Nanobody substitutions at the surface of a RelE family toxin

The target is a type II toxin-antitoxin system RelE family toxin from Ferroplasma acidiphilum: MTFEIVLTNEAENFIKKCDKDIRNRILKSIRRLEDDPEIEKPLTSILTGLWSLRIVDYRAIYQIKNNKLTVVVIKIGHRKNVY

The starting binder is a 126-residue nanobody (VHH): QVQLVESGGGLVQAGGSLRLSCAVSGRTSSIRAMGWFRQAPGKEREFVATINWSRGTTLYADSVKGRFTISRDTAKNMVFLQMNSLKIEDTALYYCAVARSNFLFAFAEGEGIDYWGQGTQVTVSS

Predicted complex (target, then binder):
Amino acid sequence: MTFEIVLTNEAENFIKKCDKDIRNRILKSIRRLEDDPEIEKPLTSILTGLWSLRIVDYRAIYQIKNNKLTVVVIKIGHRKNVY
Amino acid sequence: QVQLVESGGGLVQAGGSLRLSCAVSGRTSSIRAMGWFRQAPGKEREFVATINWSRGTTLYADSVKGRFTISRDTAKNMVFLQMNSLKIEDTALYYCAVARSNFLFAFAEGEGIDYWGQGTQVTVSS
Repeated sequence: MTFEIVLTNEAENFIKKCDKDIRNRILKSIRRLEDDPEIEKPLTSILTGLWSLRIVDYRAIYQIKNNKLTVVVIKIGHRKNVY
Repeated sequence: QVQLVESGGGLVQAGGSLRLSCAVSGRTSSIRAMGWFRQAPGKEREFVATINWSRGTTLYADSVKGRFTISRDTAKNMVFLQMNSLKIEDTALYYCAVARSNFLFAFAEGEGIDYWGQGTQVTVSS
């Protein structure tokens, strides 16, 4: 079962500002969510309902819409700043 | 294993119109975006237009906005480029392209293109 990836404007703008090398790594990692959106563990506490994908020094915060087979990537940032 | 066949190119006078078609066959279930690039003699291949396969949202090169329209028929696995108000500088070999990801901004930069067609020639004369 394959999920469609949707980027928010914030996430897309972050990726556009990255160097080409980093951008390619981020996009390749995000595509892994197409086949396995639960590859990481879900976030807890006040972030319940969200997930975090590890991409080297970066993190992508995302939400899984199982009924729509969609992964919404909400925000991307450096692992120290993204939450 | 995706095959792309472009059609609809030809010779047309400046100010005229053409409609390009691209038929996709093979393993089409993984298609997420399709679009068009063009290459004039002595120039690099440049982006023209792309469309998100499932949602139908579009992105155009500035040089063609308002003159060209991309559309798709998901039932027939076809993408189209309606080219109006053609100019001599639109003369080029036009390529259909397919991506298995729906990141249109990356598509526009030529990144992540999985399959290319052979191209169809558009020649605009004065």

The site on the target spans helix residues E12, I15, K16, R23, N24, L27, K28, I30, R31, E34, D35 and K68, strand residues E4, I5, L7, L69 and T70, and loop residues T2 and F3. Numbering runs sequentially along each chain and follows no antibody scheme.

All structures and effects on binding here come from computation, not experiment. Each mutant is compared with the parent sequence, the best design up to that point. The starting nanobody cannot be placed on the target with confidence.

The F105D mutant, altered in CDR3, is predicted to bind more weakly than the parent sequence. A large aromatic side chain becomes a short acid, which is costly to bury. Neither design has a reliable pose, so contacts cannot explain the result.

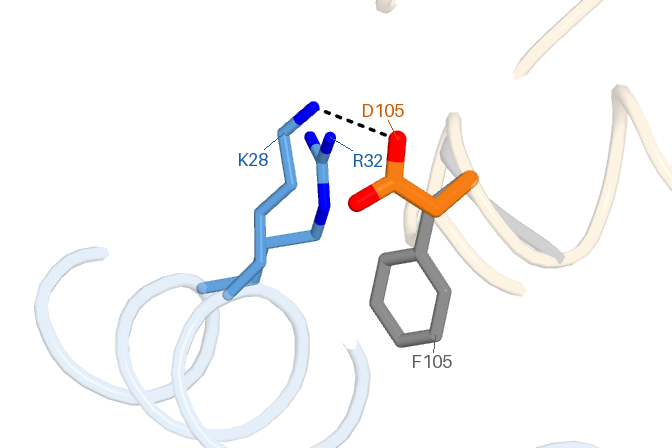
F105D with target K28 and R32, the old binder laid onto the new pose, showing the old side chain in gray, the new one in orange and target residues in blue. These views use one predicted model apiece and draw its polar contacts as dashes; the discussion ignores those that don't recur across predictions.

According to the model, N102S in CDR3 probably lowers affinity. Serine is still polar but has less reach and lacks the amide. The pose stays uncertain, so no particular lost bond can be blamed.

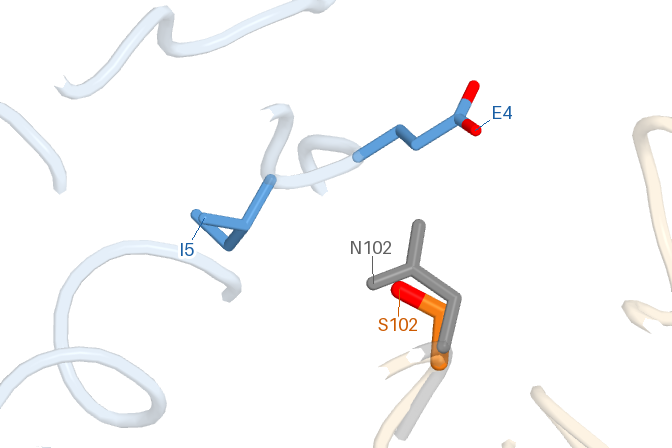
N102S with target E4 and I5.

The predicted affinity of S101D, also in CDR3, trails that of the parent sequence. A small neutral hydroxyl gives way to a negative charge, and the nanobody still finds no definite position.

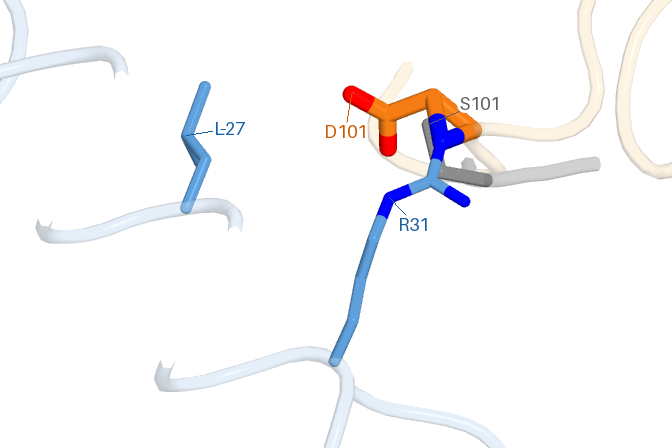
S101D with target L27 and R31.

F103R alters CDR3, and the modelled grip on the target loosens. Trading a nonpolar ring for a flexible cation may remove useful packing surface, though there are no trustworthy contacts to confirm it.

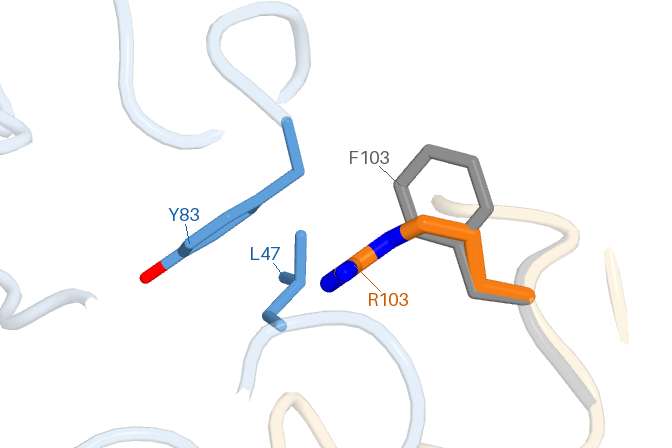
F103R with target L47 and Y83, the old binder laid onto the new pose.

With R32L+F103R, the binder is expected to hold the target more loosely. CDR1 loses an arginine as CDR3 gains one, preserving the net charge. The pose is unresolved, and R32L is not tested alone, so its own effect is unclear.

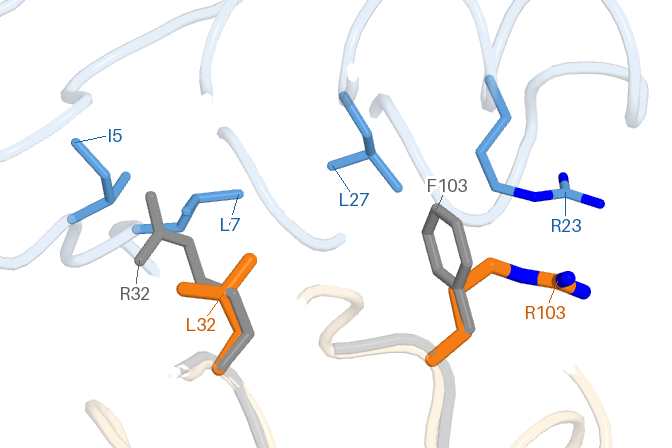
R32L+F103R with target I5, L7, R23 and L27, the old binder laid onto the new pose.

With N102L in place, the model suggests poorer binding. Leucine is close to asparagine in size, but its side chain cannot form hydrogen bonds. Taken with N102S, this hints that the amide matters, although neither mutant docks convincingly.

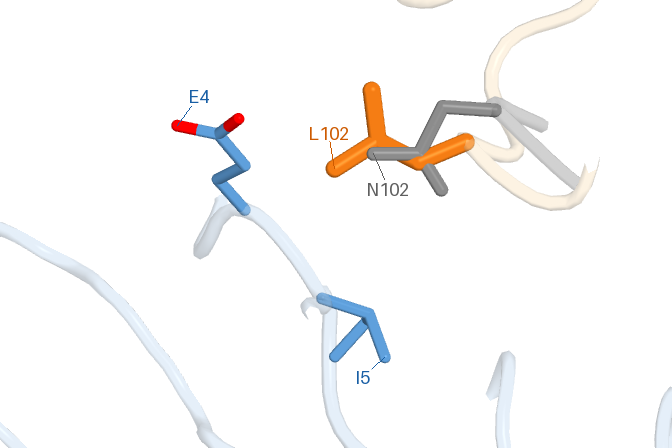
N102L with target E4 and I5.

The S54P mutant is computed to bind more weakly than the parent sequence. Proline removes a hydroxyl and constrains the CDR2 backbone, which may not suit this loop. No dependable interface is available to check that idea.

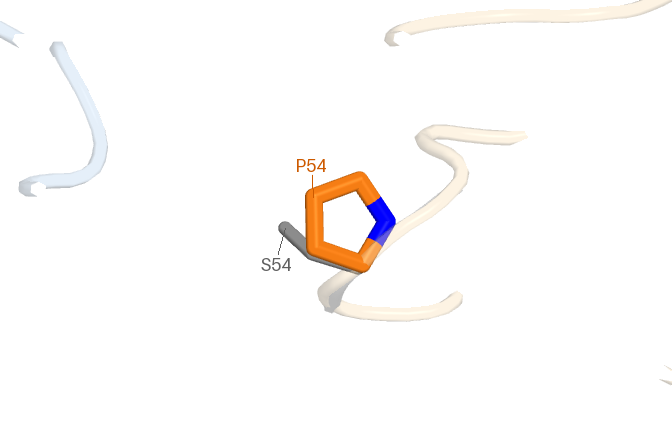
S54P, the old binder laid onto the new pose, with no target residue close enough to draw.

In the model, N102G probably reduces affinity. Glycine removes the side chain and may make CDR3 floppier, and the placement remains uncertain. Like serine and leucine, it fails to stand in for asparagine.

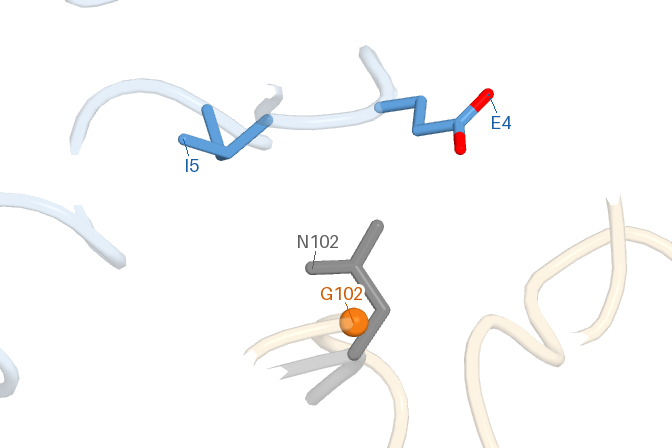
N102G with target E4 and I5.

The affinity computed for S101Y falls short of that of the parent sequence. Tyrosine keeps a hydroxyl but carries it on a bulky ring. Size could be the problem, though no clear pose shows it.

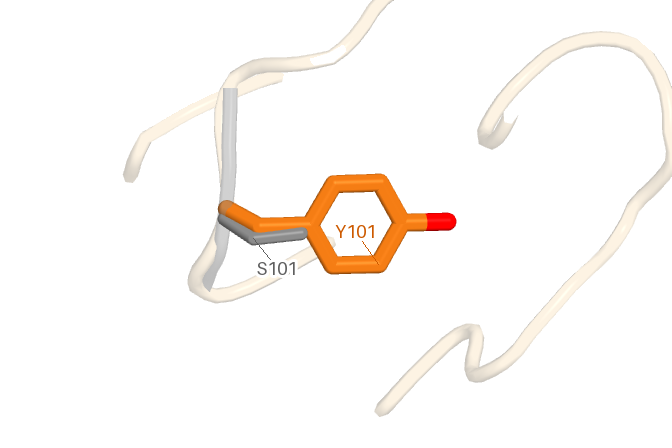
S101Y, the old binder laid onto the new pose, with no target residue near enough to draw.

S101E loosens the binder's predicted grip. Glutamate adds both length and charge, and again no binding geometry can be trusted. The starting design remains the parent sequence.

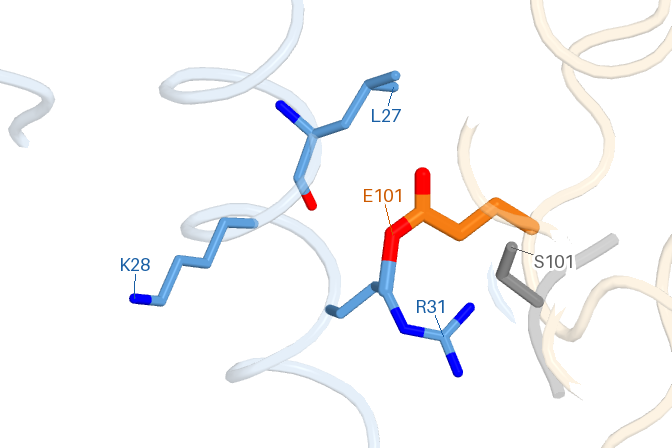
S101E with target L27, K28 and R31.

Once R55G+F105L is introduced, the binder is predicted to hold the target more tightly. It now takes up a well-defined pose, in which L105 of CDR3 rests against target L27 and G55 of CDR2 makes no lasting contact. Leucine may fit this nonpolar surface better than a broad ring or a charged aspartate, but the substitutions arrive together and neither can take the credit alone. Both enter the parent sequence.

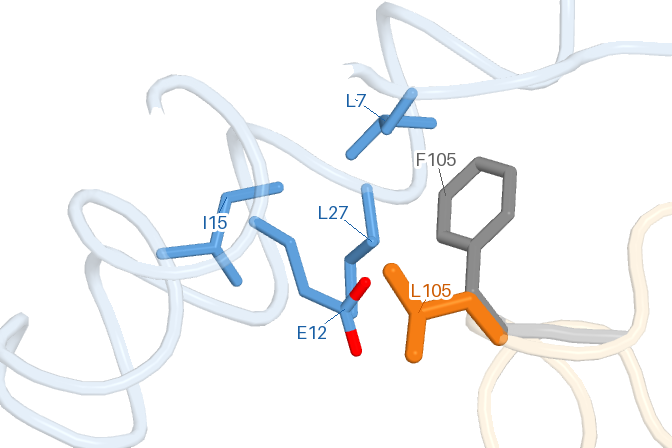
F105L with target L7, E12, I15 and L27, the old binder laid onto the new pose.

With S101E in this new background, the model points to far worse binding. In the parent sequence, S101 lies against target R31 and hydrogen-bonds to target E34, whereas the mutant has no reliable pose. A longer, acidic side chain plausibly crowds this spot and repels E34, despite the nearby arginine.

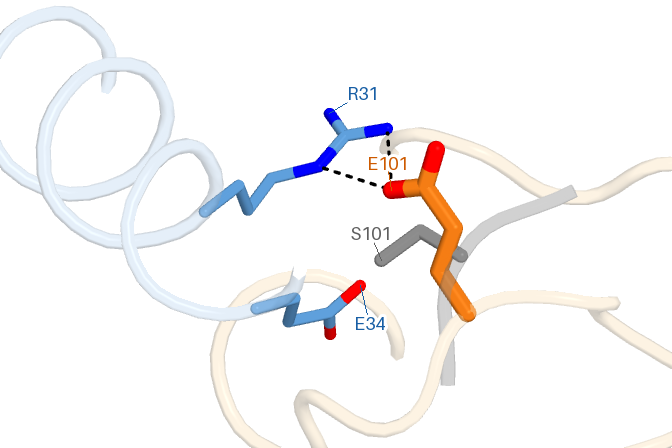
S101E with target R31 and E34.

The F103E mutant is predicted to bind far more weakly than the parent sequence. Binder F103 nestles among target I5, L7, L27, I30 and R31, a largely hydrophobic patch where strand meets helix. With glutamate, the defined pose disappears, probably because a carboxylate cannot replace the ring's packing and resists leaving water.

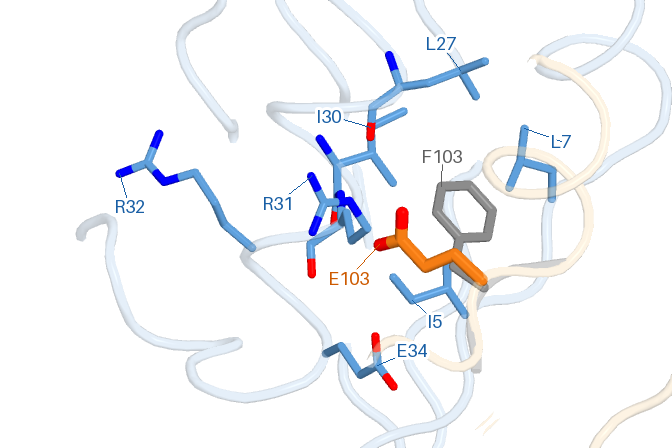
F103E laid onto the earlier design's pose, with target residues including I5, L7, L27, I30 and R31.

By the model's estimate, S101R probably cuts affinity sharply. Serine's contacts with target R31 and E34 give way to an uncertain placement. Arginine could in principle pair with E34, but it is long and would also sit beside R31. Since acidic, basic and aromatic replacements all lose, small size is the likeliest requirement here.

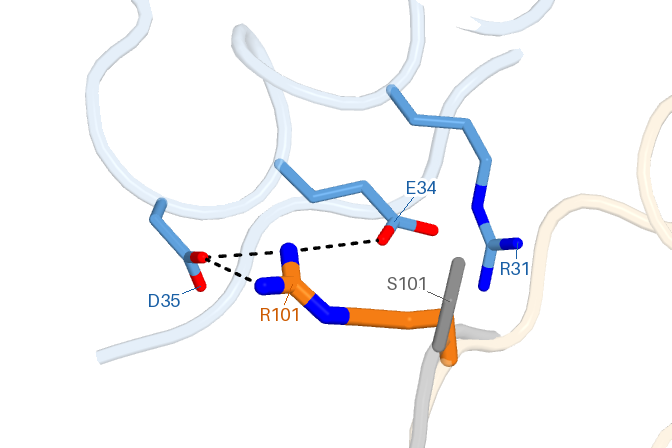
S101R with target R31, E34 and D35.

The modelled affinity of F103H lags far behind that of the parent sequence. Histidine keeps a flat ring, yet the mutant no longer docks clearly. The target patch around I5, L7, L27 and I30 seems to need phenylalanine's hydrophobic bulk, a reading that also fits the arginine and glutamate results.

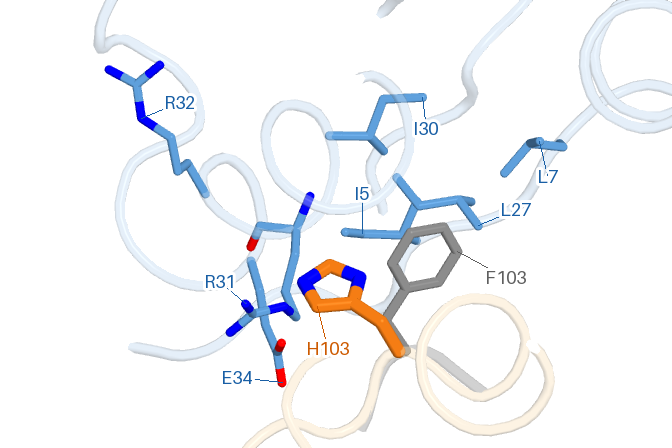
F103H laid onto the earlier design's pose, with target residues including I5, L7, L27, I30 and R31.

G112D changes CDR3, and the computed grip slackens greatly. Binder G112 only grazes target R31, so that contact hardly explains why the mutant loses its settled pose. The loop may need glycine's backbone freedom, or may lack room for a side chain. The parent sequence still carries only R55G+F105L.

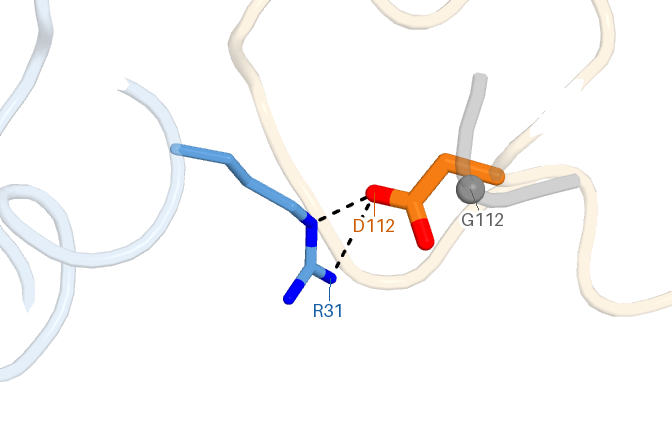
G112D with target R31.

Once E109F is made in CDR3, the binder is expected to hold the target far more tightly. E109 lies against target R23 and L27 and forms a salt bridge with R23. F109 gives up that bridge, keeps both packing partners and also reaches target K16. The ring probably gains more by covering leucine and the nonpolar stems of lysine and arginine than the acid gains from an ion pair.

Elsewhere, binder A106 now meets target L27, and binder R32 forms salt bridges with target E34 and D35, so the benefit may extend across the interface. E109F joins the parent sequence.

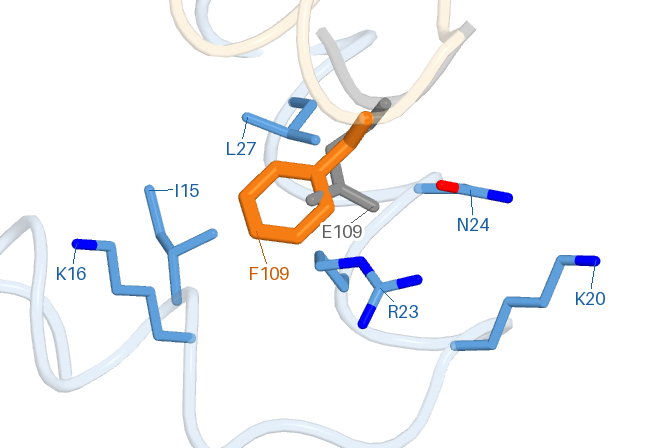
E109F with target I15, K16, K20, R23, N24 and L27.

With G55R in place, restoring the original CDR2 residue, the model suggests better binding. Where G55 has no steady partner, R55 lies along target E4, forms a salt bridge with it and hydrogen-bonds to the backbone of target K68 and L69. Arginine's reach and multiple hydrogen-bond donors appear well suited to this spot.

Binder N52 and T57 also gain hydrogen bonds to target E4, with T57 packing against it too. Two hydrogen bonds are lost, from binder R32 to target T2 and from binder N102 to target E34. The substitution is kept. It suggests that F105L drives the earlier gain from R55G+F105L, although the background now also includes E109F.

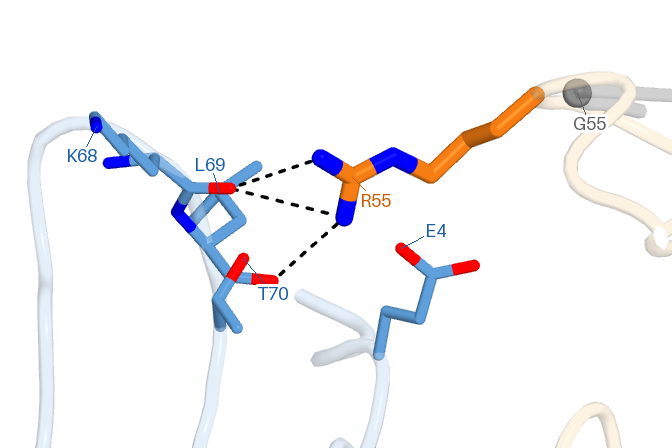
G55R with target E4, K68, L69 and T70.

The best design overall differs from the start only by F105L+E109F. It has a confidently modelled interface and is predicted to bind far better than the starting nanobody.

Its sequence is: QVQLVESGGGLVQAGGSLRLSCAVSGRTSSIRAMGWFRQAPGKEREFVATINWSRGTTLYADSVKGRFTISRDTAKNMVFLQMNSLKIEDTALYYCAVARSNFLLAFAFGEGIDYWGQGTQVTVSS

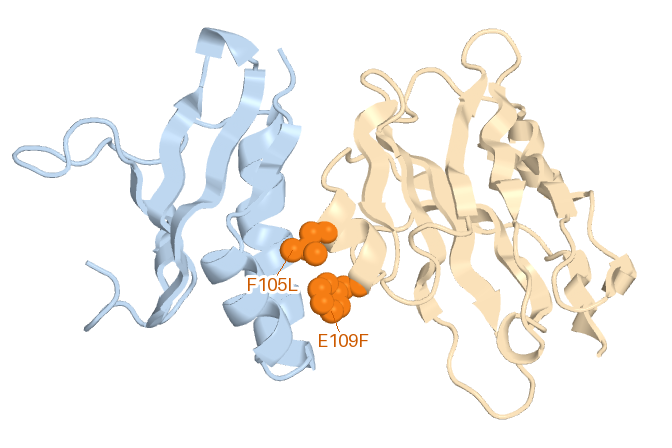
The whole final complex, with the target in pale blue, the binder in pale orange and the side chains changed by F105L+E109F as orange spheres.

The predictions favor a binder whose CDR3 lays hydrophobic side chains over the surface around target L27. Binder F103 fills the patch formed by target I5, L7, L27, I30 and R31, and binder F109 covers target K16, R23 and L27. Between them, binder A106 touches target L27, while the aliphatic L105 ends up against target L7 and E12.

Around that core, the favored design matches the target's charges. Binder R32 pairs with target E34 and D35, and binder R55, supported by N52 and T57, engages target E4. Binder E111 forms a salt bridge with target R31 and lies against target N24, L27 and K28, though no mutant tests it. Position 101 is best as a small serine that hydrogen-bonds to target E34, and position 102 as an asparagine, which rests on E34 and bonds to it through the backbone.

The predictions argue against charge or bulk at binder position 101, polar or charged replacements for F103, and aspartate at 105 or 112. They also disfavor proline at 54 and serine, leucine or glycine at 102. At 109 they prefer a nonpolar ring to an acid, even though the neighboring target residues are largely basic.